A tryptophan on a helix, next to a patch of leucines and polar side chains, was the landmark of this site on the alpha/beta hydrolase fold-3 domain-containing protein from Papaver somniferum. The binder was a nanobody, numbered here sequentially along its chain. All structures and binding effects below, however plausible, were computed and never measured.

Target: MEDPKTGVSSKDVIVTHETGVPSRIYLPKLTQQQEQLNKRFPLLLYFHGGAFCAQSPASPIYHNYVSSLVAEANVVAVSVGFRLVPEHHLPVAYDDSWGAIEWVLSHSTGHGSESWLNNYVDYNRVFMAGDSSGANISHNMAMRLARTHQEKQVLF

Starting nanobody: QVQLVESGGGLVQAGGSLRLSCAASGILSRFLFMAWYRQDPGKQRALVARISIDGRTYYDDSVKGRFTISRDNAKNTVHLQMNSLKPEDTAVYYCNAFDLEELKSYWGQGTQVTVSS

In silico complex, binder last:
């Protein structure tokens, strides 16, 4: 899918069949020079709001927001899909979000299932953001990453 | 630096089993996840199974129910138990580990698995 105003491309992907919730990947419009140089972009992982019970990456408010952010900031973005309450009680949304982060990072090998994540991402520049409940998820994910680093130092 | 060393490959008849092992040496690092990839002739490497540091697993659909990944975080080792092997499983199998501190993957040298009909 391509936004005619910005040239930003997007597509839906299923991270795991177990969750069944699509995430949406965004690629900024490539210039001819950027394609020839195999340009890599920073990666933004975005977590939508909606009080853990509403919205999705496909919701127009979030699609339009993330698409505009990609166009202005020149990043590759993944708007993360996660399962919602009440059908799926917390911590399911946090676990789904964490699984999506691991799935995205596994593409740093260049051998992931998603060519945009293999080819256009600079895995030295990864950022997370979100609004409302999504900001809470983003913070939780940052804390999990920090705790993983600290556990390396506490073992003895 | 970090080195990954695979073992356990070989020749086996269809329906048989093999257990692959991979050990990391060098600086004691905590890998966010460890994985097995395989490369069919003429194709790119593809994920077979991944296991994160907290024990969560993922399997490619082609191996679900037949392969089991496990890891020992204290020894930085990962294993792949391969049961009910098929000729289609013939490939070079590569160990992979993702280092969160450096935000990059390390690869083993690969081990050949050959499944005869």
């Amino acid at each position: 899918m391509e936004d005619p105003k910005t040239g930003v491309s997007s597509k839906d992907v299923i991270v795991t069949h177990e969750t069944g919730v699509p995430s949406r990947i965004y690629l900024p419009k490539l210039t001819q020079q950027q394609e020839q140089l195999n340009k890599r972009f920073p990666l933004l992982l975005y977590f939508h709001g909606g009080a853990f019970c509403a919205q999705s990456p496909a919701s127009p408010i979030y699609h339009n927001y993330v698409s505009s952010l990609v166009a202005e900031a020149n990043v590759v973005a993944v708007s993360v899909g996660f399962r919602l309450v009440p059908e799926h009680h917390l911590p399911v949304a946090y676990d789904d979000s964490w699984g999506a982060i691991e799935w995205v990072l596994s593409h740093s090998t260049g051998h992931g299932s998603e060519s945009w994540l293999n080819n256009y991402v600079d895995y030295n520049r990864v950022f997370m953001a979100g609004d409302s409940s999504g900001a809470n998820i983003s913070h939780n994910m940052a804390m999990r990453l920090a705790r993983t680093h600290q556990e390396k130092q506490v073992l003895f | 630096q970090v080195q990954l060393v695979e073992s356990g490959g070989g020749l086996v008849q269809a329906g048989g089993s093999l257990r692959l092992s991979c050990a990391a040496s060098g600086i004691l690092s905590r890998f966010l996840f460890m994985a097995w990839y395989r490369q069919d002739p003429g194709k790119q490497r593809a994920l077979v199974a991944r296991i994160s540091i907290d024990g969560r697993t993922y399997y490619d659909d082609s191996v679900k129910g037949r392969f089991t990944i496990s890891r020992d975080n204290a020894k930085n080792t990962v294993h792949l138990q391969m049961n009910s092997l098929k000729p289609e499983d013939t490939a070079v199998y590569y160990c992979n580990a993702f280092d969160l501190e450096e935000l990059k993957s390390y690869w083993g040298q690969g081990t050949q698995v050959t499944v005869s009909s």

That tryptophan, target W98, lay against binder L32, while binder F33 covered target E102, L105 and S106. Each variant was built on the template, meaning the best design so far, and compared with it.

The first variant combined L32R in CDR1 with R50S in CDR2. L32 had rested on target W98, and R50 had grazed target W103 and S106. The model expected binding to fall sharply, and the pair was dropped. No reliable pose emerged. A charge may have suited the tryptophan's face poorly, but either mutation could have been responsible.

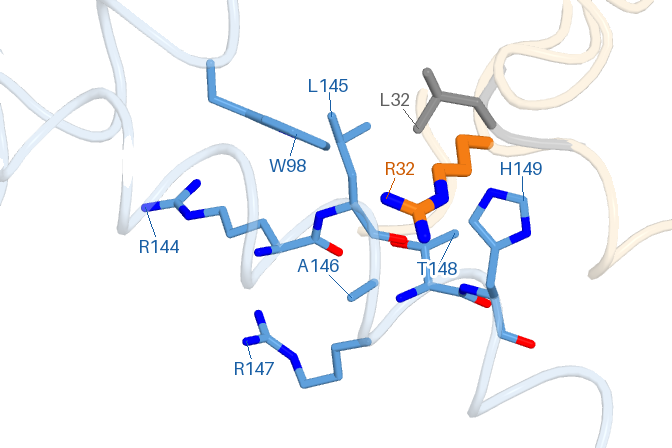
L32R overlaid on the earlier pose near target W98 and L145, with the old side chain gray, the new one orange and target residues blue. Here and below, any dashes link polar atoms that lie close in one sampled model; some don't hold up in repeat predictions, and the text doesn't count them.

L28W and R50Y replaced a CDR1 leucine lying against target F156 and the same CDR2 arginine. The predicted verdict was strongly unfavorable, so the template stayed. The model could not place the binder with confidence, perhaps because one of the bulky rings did not fit.

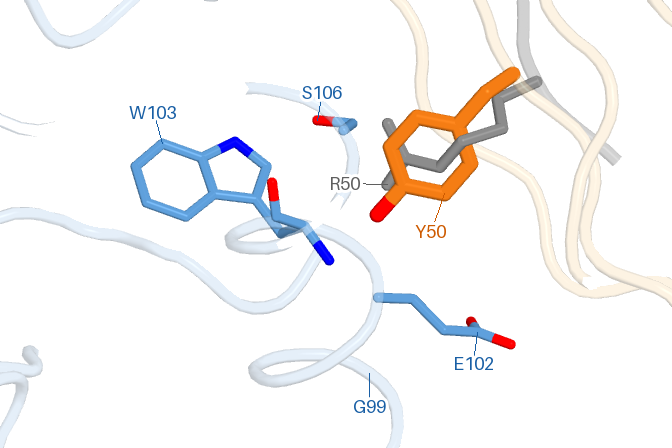
R50Y with target E102, W103 and S106.

Next came R30H in CDR1 and F98A in CDR3. R30 had brushed target E151, K152 and L155, and F98 had leaned on target L105. The computed outcome was a heavy loss, with no dependable pose, and neither was kept. Alanine probably left L105 uncovered, though the histidine may also have hurt.

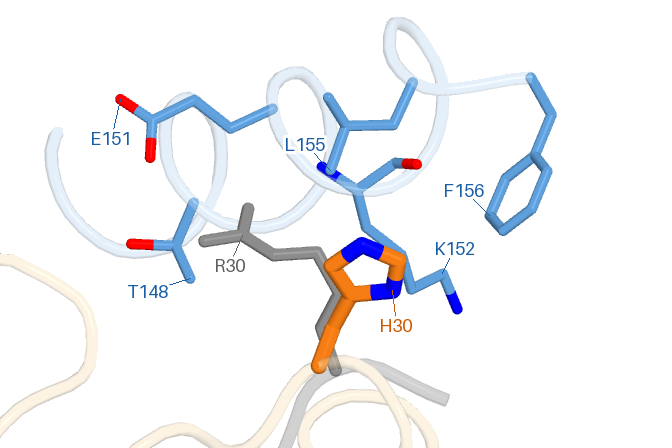
R30H with target E151, K152 and L155.

Y59W changed a CDR2 residue with no steady target contact, while F98Y added a hydroxyl to the ring on target L105. The complex was predicted to be more stable, and this became the template. Y98 still covered L105, W59 grazed target H17, and binder E101 gained contact with target K152. Tyrosine preserved the aromatic packing, but the credit could not be divided between the mutations.

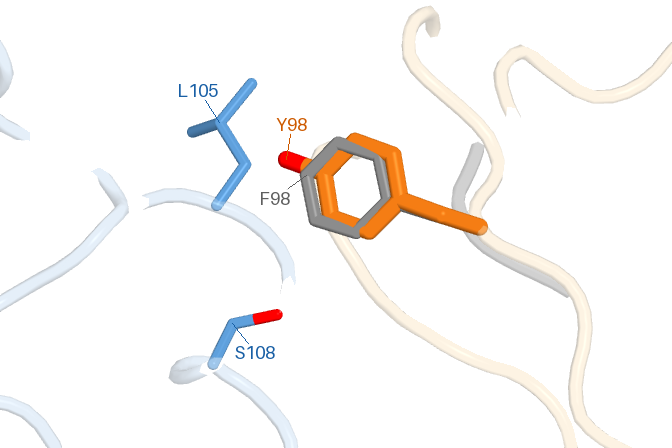
F98Y with target L105 and S108.

R50G removed an arginine now resting on target S106, and Y98F restored phenylalanine opposite target L105. Predicted binding went far down, and both were discarded. No convincing pose remained. Since the starting design had docked with F98, suspicion fell mainly on glycine, which gave up the side chain and could have loosened the backbone.

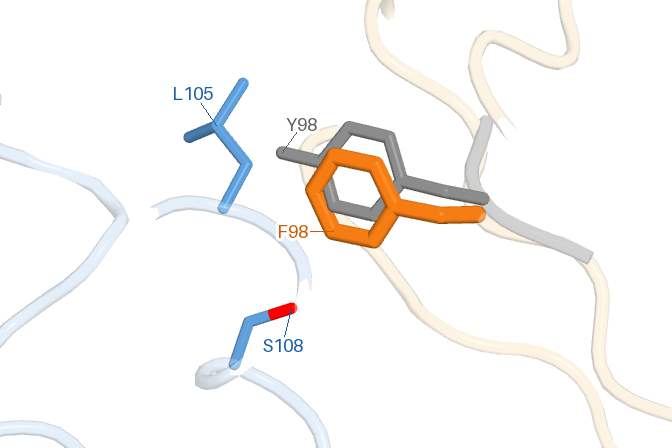
Y98F overlaid on the earlier pose beside target L105 and S108.

Y98K, on its own, exchanged the ring on target L105 for a flexible, charged chain. The model expected binding to drop steeply, so tyrosine stayed. The pose became uncertain, suggesting that lysine could not substitute for a broad, mostly nonpolar surface against the leucine.

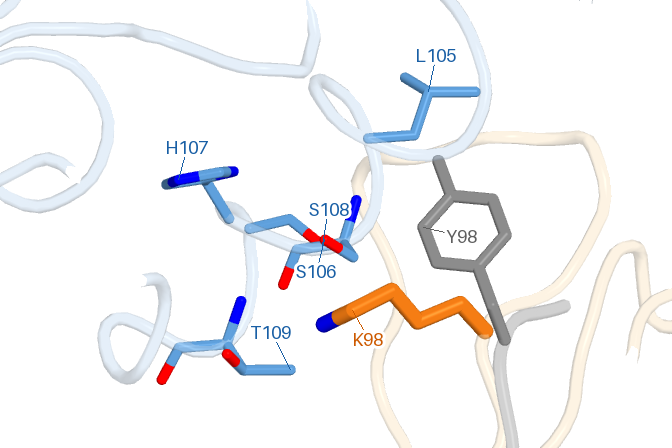
Y98K overlaid on the earlier pose near target L105 through T109.

D99E lengthened a CDR3 side chain that formed a salt bridge with target K152. The modelled verdict was unfavorable, and it was not adopted. E99 kept the bridge and binder R30 gained contact with K152, so the contacts did not explain the decline.

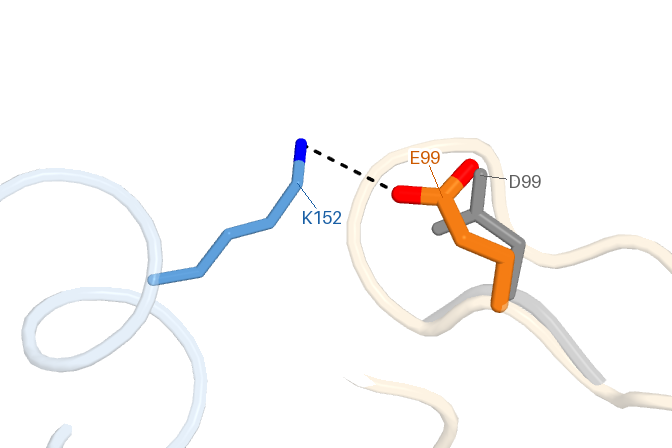
D99E with target K152.

I27T altered a CDR1 residue without steady target contact, and L100I reshaped a CDR3 residue lying on target L145 and T148. The predicted outcome was essentially no change, and the template stood. T27 made no steady contact either, and I100 kept both partners, as might be expected of a similar-sized hydrophobe. Two salt bridges disappeared, binder R30 to target E151 and binder R56 to target D95, as R56 moved onto target W98. Neither bridge seemed essential.

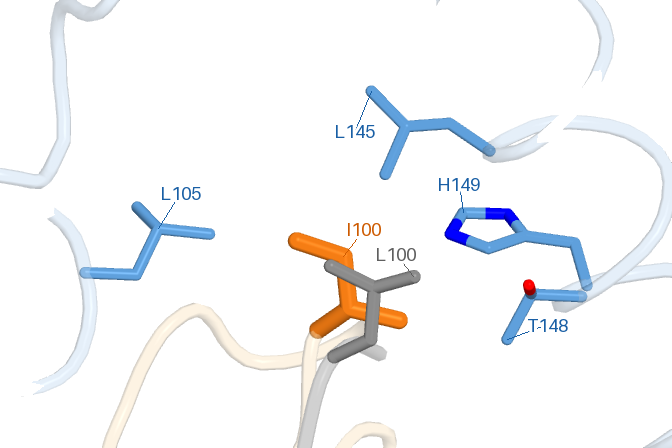
L100I with target L105, L145, T148 and H149.

L28F and Y58L changed the leucine on target F156 and a CDR2 tyrosine on target T16. The modelled complex was less stable, and the pair was set aside. L58 still reached T16, but F28 had no steady partner. Binder F33 also lost target E102, and binder E101 lost its packing on target K152. As with L28W, a larger ring may have fitted poorly, though neither was tested alone.

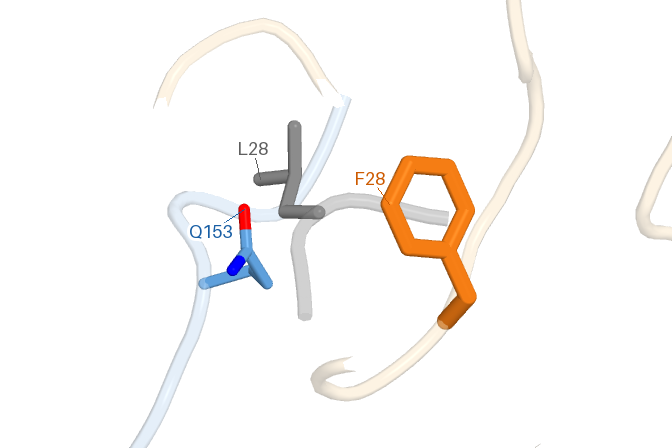
L28F near target Q153, with the old binder overlaid on the new pose.

R30H was then paired with S52R in CDR2. R30 had a salt bridge to target E151 and touched target L155, while S52 hydrogen-bonded to target E102. Computed binding went down sharply, leaving the template unchanged. No trustworthy pose was found. Arginine might have been too long for a spot where serine already reached the glutamate, and histidine would probably have paired less well with E151.

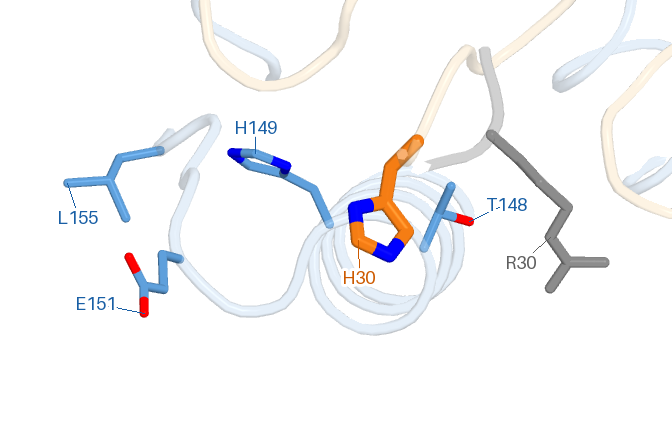
R30H with target H149, E151 and L155.

L103R replaced a CDR3 leucine that only skimmed target Y123 and N124. The model expected binding to rise, and the mutation joined the template. R103 hydrogen-bonded to the backbone of N124, although binder E101 stopped packing against target K152. A long hydrogen-bond donor apparently suited this loop better than leucine did.

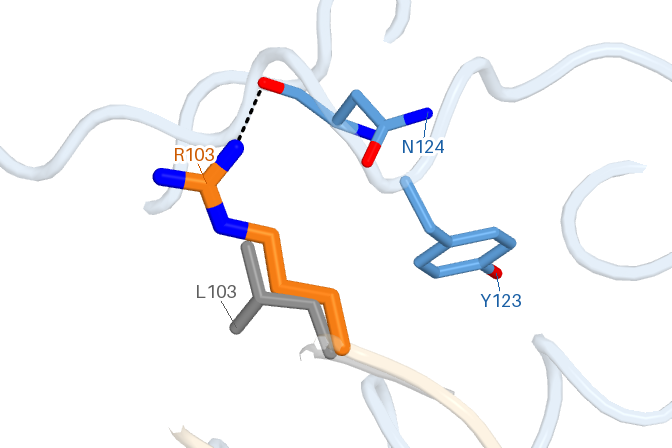
L103R with target Y123 and N124.

R30Y and R50L removed one arginine bonded to the backbone of target E151 and another lying on target S106. The predicted verdict was very unfavorable, with no credible pose, and both arginines stayed. Every variant lacking either had fared badly, which hinted that long polar side chains mattered there, but each had carried a second mutation.

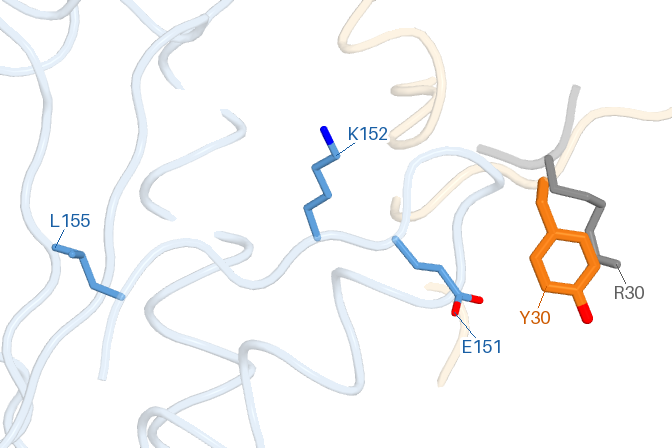
R30Y with target E151, K152 and L155.

L32A trimmed the leucine on target W98 and E102, and Y98I replaced the ring on target L105. The computed outcome was a large loss, and neither was retained. The binder adopted a different pose, with A32 lacking steady contact and I98 on target S106. Shrinking two hydrophobic anchors probably left too little to hold the original orientation.

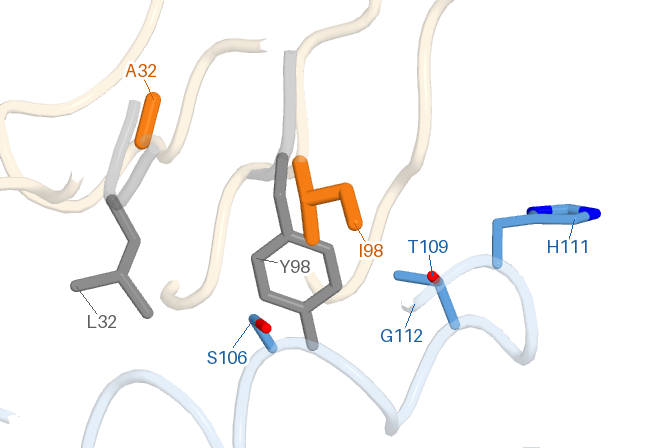
Y98I and L32A, with the old binder overlaid on the new pose and target S106, T109 and H111 shown.

L100W and E101S changed neighbors in CDR3. L100 had touched target L145 and H149, while E101 lay on H149 and formed a salt bridge with target K152. The complex was predicted to be more stable, and both entered the template. W100 spanned target L105, V126 and L145, and S101 kept H149 without the bridge. Binder L32 also reached L145, while binder R103 traded its hydrogen bond for packing on target N124. The indole plausibly filled a hydrophobic patch that leucine and isoleucine only partly covered, though serine may have contributed.

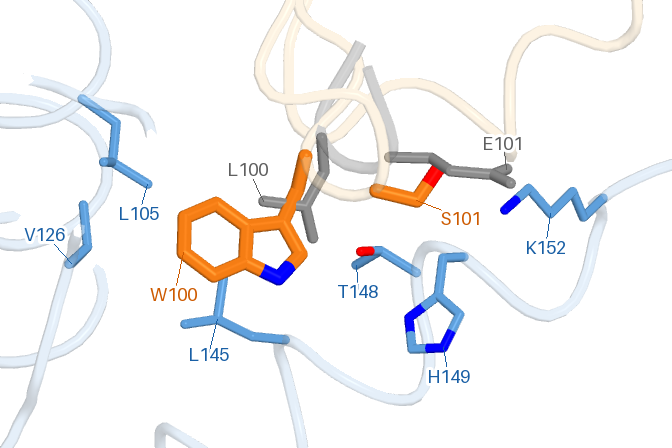
L100W and E101S with target L105, V126, L145, H149 and K152.

D54N and D99L removed two negative charges. D54, in CDR2, had grazed target W98, and D99 by then had no steady target contact. Predicted binding went up, and both were kept. Neither position gained a partner, and binder R56 lost its packing and salt bridge with target D95. The contacts offered no explanation, though shedding charge near an acidic target helix might have helped.

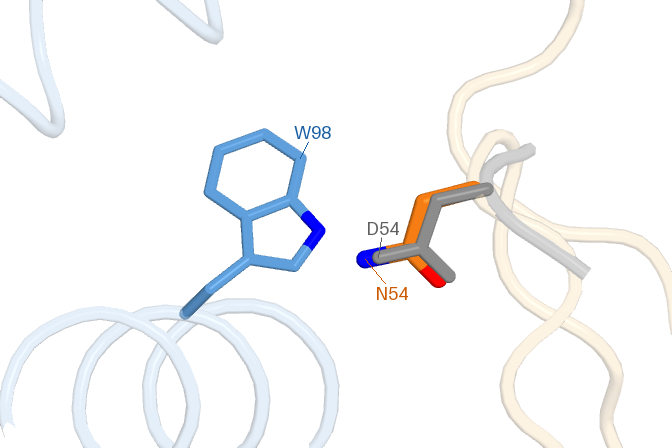
D54N with target W98.

That variant was the overall best, carrying D54N, Y59W, F98Y, D99L, L100W, E101S and L103R. It had a confidently modelled interface and was predicted to bind far better than the start.

Final nanobody: QVQLVESGGGLVQAGGSLRLSCAASGILSRFLFMAWYRQDPGKQRALVARISINGRTYWDDSVKGRFTISRDNAKNTVHLQMNSLKPEDTAVYYCNAYLWSERKSYWGQGTQVTVSS

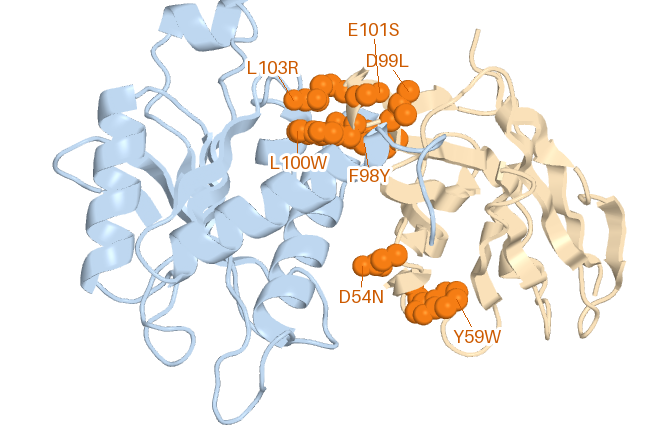
The final complex, with the target pale blue, the binder pale orange and side chains differing from the start as orange spheres.

Overall, the predictions favored hydrophobic coverage of target W98, L105, V126 and L145, supplied by leucine at binder position 32, aromatic rings at 33 and 98, and tryptophan at 100, accompanied by serine at 101. Small, polar binder S52 hydrogen-bonded to target W98 and E102, and binder R56 to the backbone of target D95. At the edges, binder I53 and Y58 met target T148 and T16, and framework Y37, R45 and W107 gathered around target H111. Arginine was preferred to leucine at binder 103, as were neutral residues jointly at 54 and 99, while several salt bridges appeared dispensable. The clearest things to avoid in the binder were lysine at 98 and glutamate at 99. On evidence from paired mutations only, the predictions also disfavored other nonaromatic residues at 98, rings at 28, arginine at 52, and replacing R30, L32 or R50.